# Design review: a nanobody against a Planctomycetota thioredoxin

## The starting design and how it sat

The starting design was a nanobody (VHH) of 123 residues, modelled against a thioredoxin from Planctomycetota.

Target sequence, possibly one domain of a larger protein: MSEENKEVKSMFFSSSHTIEHVTTADFQSRVLQSTKPVLVDFYADWCPPCRMLAPVLQEVAREIDHVEIVKVNVDQEPRLASQYRVSAIPTLILFKDGQPVERITGFLPKQELKQLLAQYE

Starting binder: QVQLVETGGGLVQAGGSLRLSCAASGSLSSIKSMGWFRQAPGKEREFVATISTTINYAYYADSVKGRFTISRDNGKNMVYLQMHSLKPEDTAIYYCAAHKWLNTIDPAEVAYWGQGTQVTVSS

Predicted structure:
Amino acid sequence: MSEENKEVKSMFFSSSHTIEHVTTADFQSRVLQSTKPVLVDFYADWCPPCRMLAPVLQEVAREIDHVEIVKVNVDQEPRLASQYRVSAIPTLILFKDGQPVERITGFLPKQELKQLLAQYE
Amino acid sequence: QVQLVETGGGLVQAGGSLRLSCAASGSLSSIKSMGWFRQAPGKEREFVATISTTINYAYYADSVKGRFTISRDNGKNMVYLQMHSLKPEDTAIYYCAAHKWLNTIDPAEVAYWGQGTQVTVSS
Repeated sequence: MSEENKEVKSMFFSSSHTIEHVTTADFQSRVLQSTKPVLVDFYADWCPPCRMLAPVLQEVAREIDHVEIVKVNVDQEPRLASQYRVSAIPTLILFKDGQPVERITGFLPKQELKQLLAQYE
Repeated sequence: QVQLVETGGGLVQAGGSLRLSCAASGSLSSIKSMGWFRQAPGKEREFVATISTTINYAYYADSVKGRFTISRDNGKNMVYLQMHSLKPEDTAIYYCAAHKWLNTIDPAEVAYWGQGTQVTVSS
């Protein structure tokens, strides 16, 4: 009973809470035209604070369903980074109804991020 | 409309301390952060510190971390910048800023500016 329940939860976690990459080609449909608010993590692979932020975003994605979380690699998507004036990484931008409504530069701990996102329930 | 009024600037010796205050008034409901920028002669305005008005979060420029502390009193719509271990490089006009984002490091994104207060650090 307990082990079967644990496996089912693990399967849902893997399939339903993975933070997906967004590119310039699909940004409009995945972010700007979303019916849910979308938190976009602008990051790079070489960025130590970005690596610290990644597990925080994974935990929040598991715990909050009213916001979609996605990520954009600024080395692979320089046009998006320029368009949204991303001058330091990580930068988190929350989009609602196609408009930026929150912007955070640098590391944000889990509880502070949850407090911020709760304002958009 | 939001109005921001800075006080507390002045002349101080290197290694000294100073506390800046910013009083905010007007239609504040859309303001999500307040903070400080500074401008030295011949330079562009640069980010110093910001604090959220809605959650418990503050953010600092690397050049001031550990020396400056930003704080707020929401009941009085006040934001403070406590500056310690001041260096001649901190000499600038310090501007209070208010913005609709959690933090604001880009001067072009600032919604409202104060008039500025001069801080001069002598050696």

The structures and effects on binding described here are a prediction model's estimates, presumably reasonable but never measured. Residues are numbered sequentially along each chain, not by an antibody scheme.

The binder lay across a target strand running from P100 to T105, the loop after it, and the adjacent helical surface. CDR3 followed the strand. Binder W101 covered target P100 through R103, binder L102 rested against target I104 and L108, and binder N103 paired its backbone with that of target R103. Binder I105 met target T105, while binder D106 and E109 formed salt bridges with target R85.

From CDR1, K32 reached target E102 and Y120. In CDR2, T54 hydrogen-bonded to target Q119, I55 lay against the target helix, and Y57 contacted target F107 and L108. Each mutant was compared with the parent sequence, meaning the best design at that point.

## The helix face and the neighboring strand

Introducing I55V into the binder lowered its predicted affinity for the target, and the parent sequence was kept. Isoleucine had rested against target E112, Q115 and L116, whereas the valine mutant could not be placed reliably. Valine keeps the branched shape but is a carbon shorter, so it may have lacked the reach to cover this part of the helix.

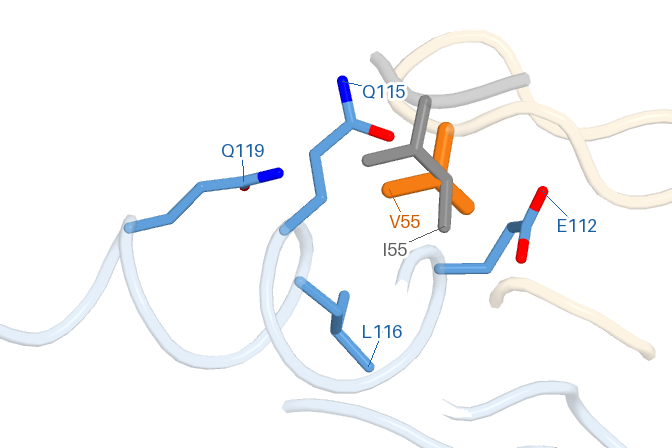
I55V beside target E112, Q115, L116 and Q119, with the old side chain in gray, the new one in orange and target residues in blue. Here and below, any dashes link polar atoms that lie close in one sampled model; a bond that most other predictions lack is treated as absent in the text.

The affinity prediction for L102F was an improvement over the parent sequence. Leucine had contacted target I104 and L108. Phenylalanine kept both and extended to target L116, with backbone hydrogen bonding to target E102 and R103. Binder K32 also gained a hydrogen bond to the backbone of target V101. The larger ring probably filled the hydrophobic patch between strand and helix more fully, helping CDR3 settle along the strand. L102F was carried forward.

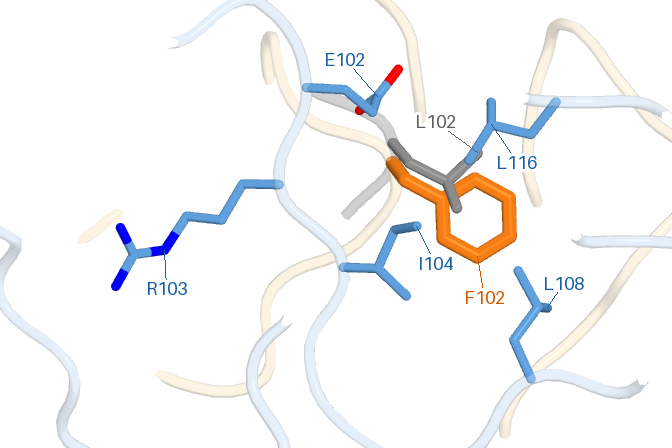
L102F with target E102, R103, I104, L108 and L116.

For modelled binding to the target, K32F was very harmful, and it was dropped. Lysine had made a salt bridge with target E102 and hydrogen bonds to target Y120 and the V101 backbone. With phenylalanine, no dependable binding arrangement emerged. A nonpolar ring offers neither a positive charge nor hydrogen bond donors, which likely explains the size of the loss.

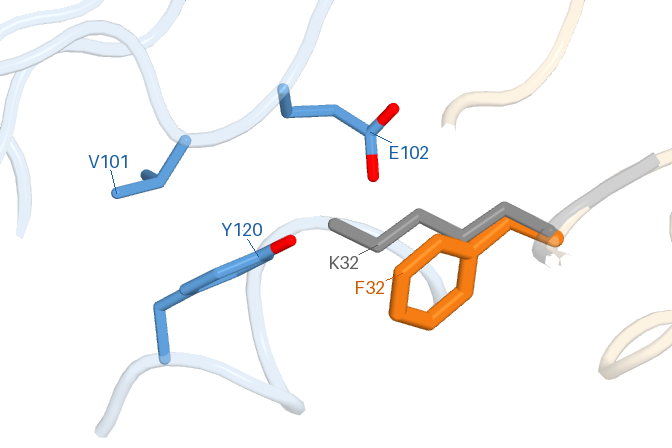
K32F laid onto the earlier design's pose, with target V101, E102 and Y120.

The model indicated that I105T strengthened the interface with the target. Binder I105 had sat against target T105, and the smaller threonine only grazed that residue. The contacts did not explain the gain, although a more polar side chain may suit a partly exposed position. The parent sequence became L102F/I105T.

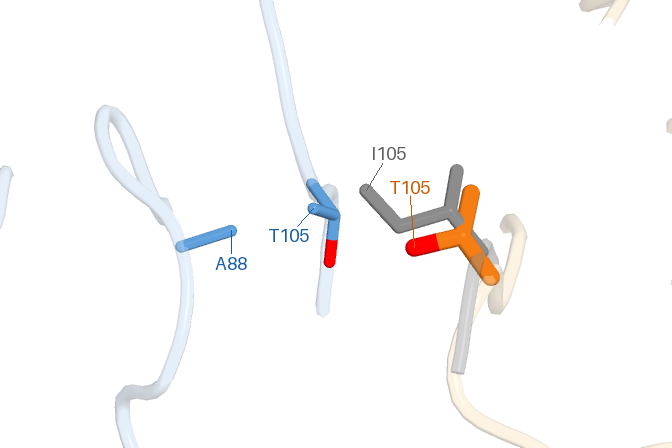
Binder mutation I105T near target A88 and T105.

## CDR2 along the helix

The expectation for T54S was weaker binding, so threonine stayed. In this parent sequence, binder T54 only brushed target L116 and Q119. Serine formed a hydrogen bond to Q119 and still fared worse. Threonine's methyl group may have helped shape the loop in this background, but the contacts alone did not account for the decline.

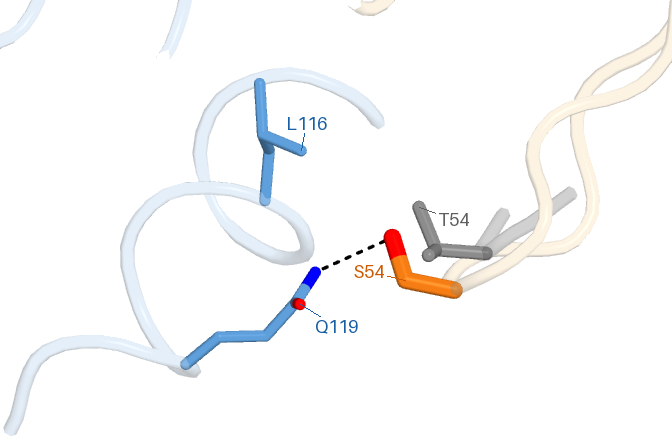
T54S with target L116 and Q119.

Introducing T54G sharply lowered the binder's computed affinity, and the mutation was discarded. Threonine's light contact with target L116 and Q119 gave way to an uncertain placement of the binder. Glycine removes the side chain and frees the backbone, so the large penalty at such a lightly engaged position suggested that CDR2 had become too flexible.

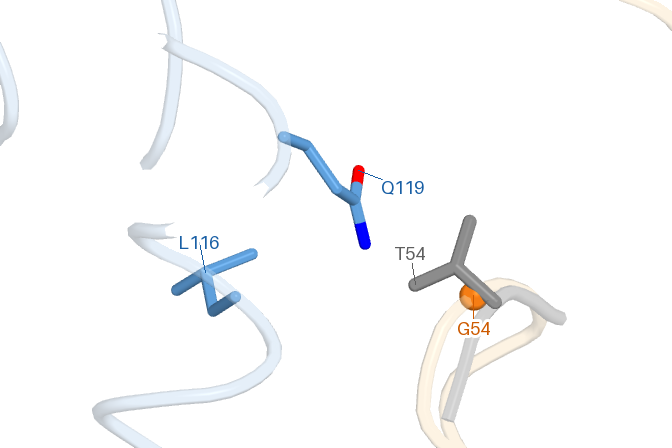
T54G with target L116 and Q119.

Predicted affinity for T54N showed a decline from the parent sequence, which was retained. Asparagine hydrogen-bonded to target Q119, where threonine had only skimmed L116 and Q119. Meanwhile, the hydrogen bond to the target F107 backbone, held by binder Y59 in this parent, passed to binder Y57. The longer side chain may have shifted CDR2. As with serine, gaining a bond to Q119 did not make a better design.

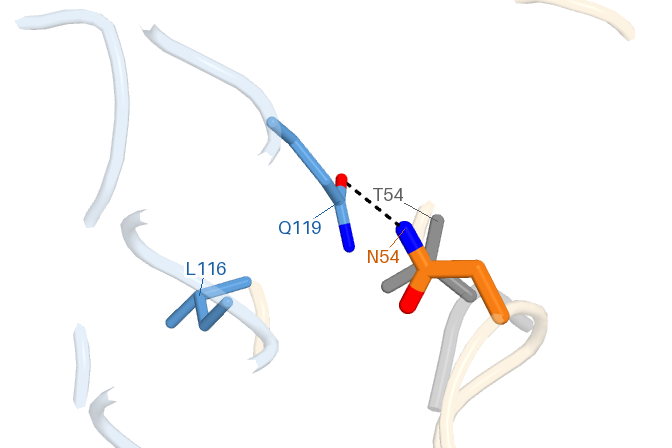
T54N with target L116 and Q119.

For predicted binding, I55L was strongly detrimental and was not kept. Isoleucine lay against target E112 and Q115 in the parent sequence, and the model found no convincing position for the leucine mutant. The two residues are equal in size and similarly hydrophobic, so shape was the likely cause: leucine branches farther from the backbone, and its forked nonpolar tip may have fitted the helix poorly.

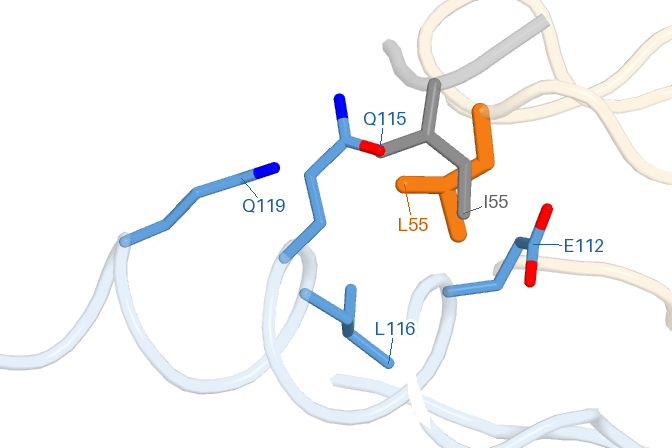
I55L with target E112, Q115, L116 and Q119.

## The base of CDR3 and the target's central loop

According to the model, H99I greatly strengthened the interface. Neither histidine nor isoleucine at this position made a lasting contact with the target, and the changes appeared elsewhere. Binder Y59 exchanged its hydrogen bond to the target F107 backbone for packing against G106, binder T105 settled onto target T105, and binder E109 gained a salt bridge with target R85. The effect was presumably indirect, perhaps through better support at the base of CDR3. The parent sequence became H99I/L102F/I105T.

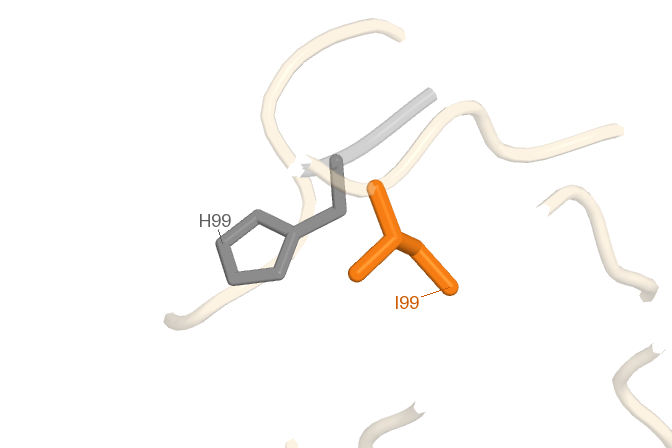
H99I in the binder, with no target residue close enough to be drawn.

The best estimate for Y57I was that it left binding unchanged, and tyrosine was retained. Both side chains lay against target L108, P109 and E112. Binder Y59 moved from target G106 back to its hydrogen bond with the F107 backbone, and binder T105 lost its packing against target T105. An aliphatic side chain apparently covered this surface about as well as an aromatic one.

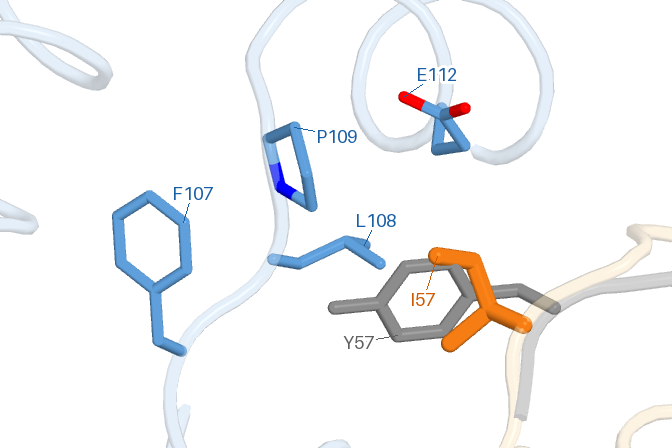
Y57I with target F107, L108, P109 and E112.

Introducing Y59H kept the binder's predicted affinity about level, so the parent sequence stood. Tyrosine had leaned on target G106, whereas histidine hydrogen-bonded to the backbone of target F107. Packing between binder T105 and target T105 was again lost. The target loop seemed to accept either a packing contact or a polar one, with little net difference.

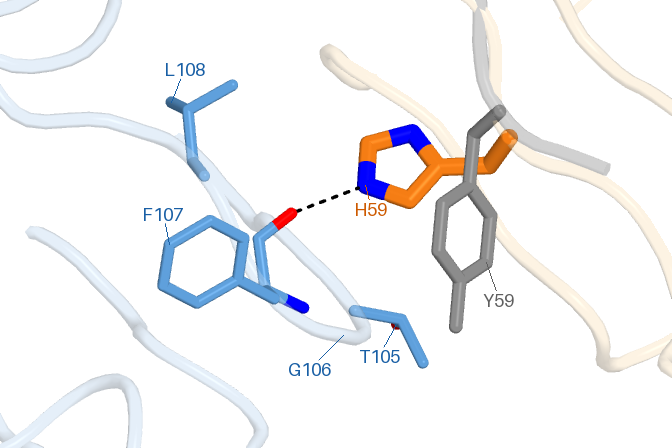
Y59H with target T105, G106, F107 and L108.

## Polar groups in CDR1 and CDR2

For computed binding to the target, K32Y was severely damaging, and lysine stayed. The parent's salt bridge to target E102 and hydrogen bonds to target Y120 and the V101 backbone gave way to a complex that could not be modelled with confidence. Tyrosine can donate a hydrogen bond, yet it fared badly, as phenylalanine had. The site probably needed lysine's charge, its slender shape, or both.

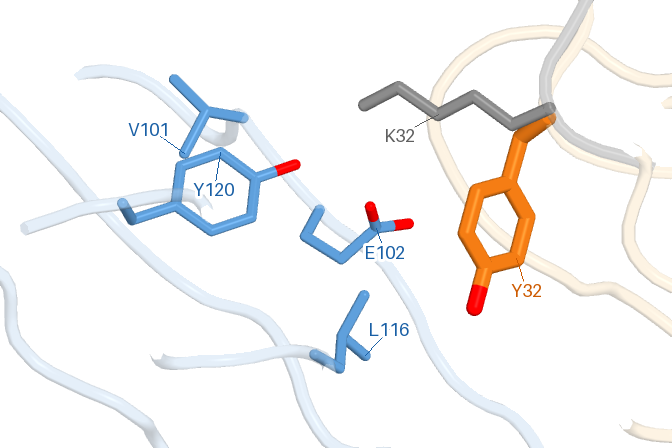
K32Y laid onto the earlier design's pose, with target V101, E102, L116 and Y120.

The affinity prediction for Y57F showed no real departure from the parent sequence, and the mutation was not adopted. Phenylalanine reproduced tyrosine's packing against target L108, P109 and E112. Together with Y57I, this suggested that the position mainly supplied nonpolar surface and that the hydroxyl was dispensable.

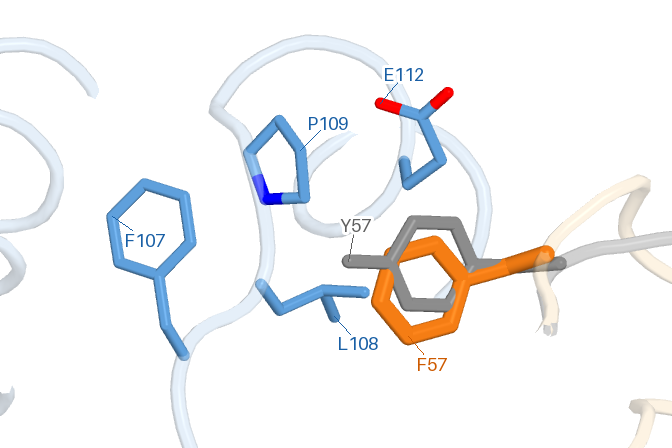
Y57F with target F107, L108, P109 and E112.

The model suggested that T54S, now made in the parent sequence carrying H99I, left the interface about as strong as before. Here threonine already hydrogen-bonded to target Q119, and serine did the same, although binder D106 lost a hydrogen bond to target S87. The same mutation had been unfavorable earlier, so the value of threonine's methyl group appeared to depend on the rest of the binder. T54 was kept.

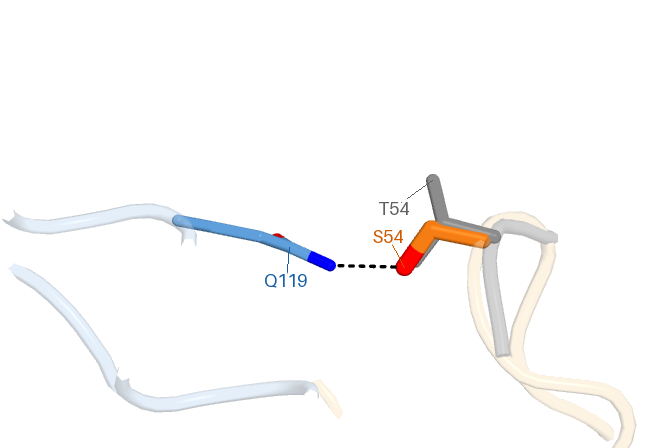
T54S with target Q119.

## The end of the strand and the helix surface

Binder mutation T105P was expected to weaken binding substantially and was rejected. Proline still rested against target T105, as threonine had, while binder D106 lost its hydrogen bond to target S87. That bond had also disappeared in the preceding T54S mutant at no evident cost, so its loss was an unlikely explanation by itself. More plausibly, proline's rigid ring and missing backbone NH disturbed CDR3.

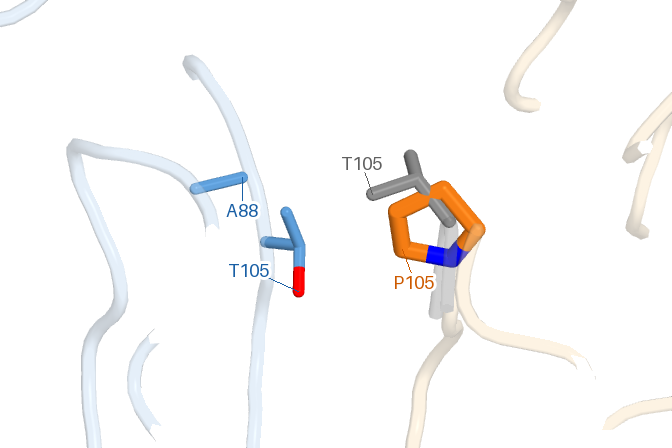
Binder mutation T105P near target A88 and T105.

Introducing I55Q preserved the binder's modelled affinity without displacing the parent sequence. Isoleucine had contacted target E112, Q115 and L116. Glutamine still lay against Q115 and L116, and it hydrogen-bonded to the E112 side chain and the backbones of E112 and L116. Its reach and polar tip may have compensated for the loss of isoleucine's fit in a way that valine and leucine could not.

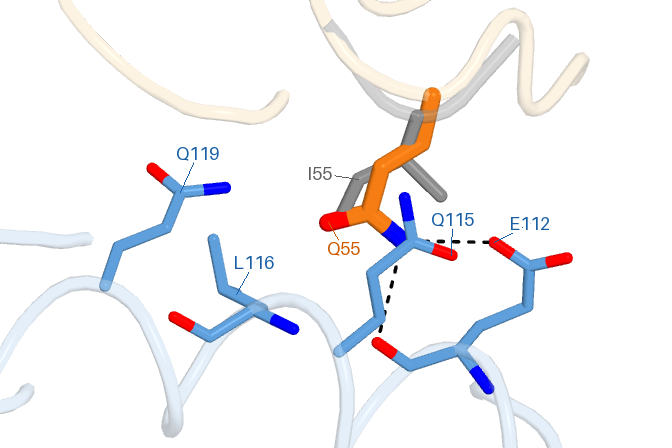
I55Q with target E112, Q115, L116 and Q119.

Computed affinity for binder mutation N103R fell below that of the parent sequence, so asparagine remained. Asparagine had sat against target T105 and hydrogen-bonded to its backbone. Arginine paired its backbone with target R103 and T105, contacted I104, and hydrogen-bonded to the backbones of target T105, G106 and F107. These richer contacts did not explain the decline. The cost of ordering and partly burying a long, charged side chain may have outweighed them.

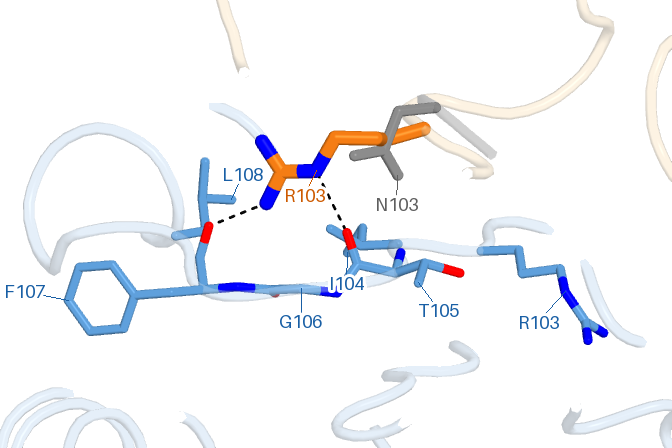
Binder mutation N103R with target R103, I104, T105, G106, F107 and L108.

## The interface as a whole

The best design was H99I/L102F/I105T. It was predicted to bind far better than the starting design, and its interface was modelled with confidence.

Final binder: QVQLVETGGGLVQAGGSLRLSCAASGSLSSIKSMGWFRQAPGKEREFVATISTTINYAYYADSVKGRFTISRDNGKNMVYLQMHSLKPEDTAIYYCAAIKWFNTTDPAEVAYWGQGTQVTVSS

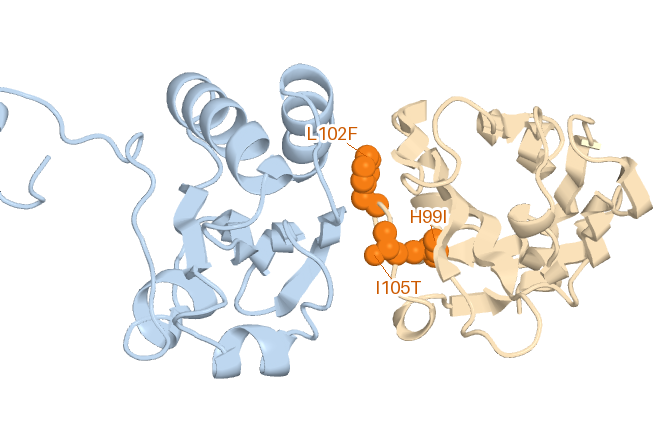
The final complex, with the target in pale blue, the binder in pale orange and side chains that differ from the start as orange spheres.

The predictions favored a binder anchored along the target strand and the hydrophobic patch beside it. They preferred lysine at binder position 32, facing target V101, E102 and Y120, and phenylalanine over leucine at 102, spanning target I104, L108 and L116. Around these anchors, isoleucine was preferred to histidine at 99 despite having no steady target contact, asparagine to arginine at 103, and threonine to isoleucine at 105. Binder W101 on the strand, D106 at target S87 and E109 at target R85 also belonged to the final interface, but they were never varied.

In CDR2, the predictions favored threonine at 54, with serine matching it only once H99I was present. Position 55 accepted either isoleucine or a hydrogen-bonding glutamine against the helix. The positions facing the target loop were more tolerant, with tyrosine, phenylalanine or isoleucine serving at 57 and tyrosine or histidine at 59.

The predictions weighed most heavily against aromatic residues at binder position 32, glycine at 54, leucine at 55 and proline at 105. They also disfavored valine at 55, asparagine at 54 and arginine at 103. Extra hydrogen bonds were a poor guide to improvement on this target, where side-chain fit and, probably, support for the binder's loops mattered more.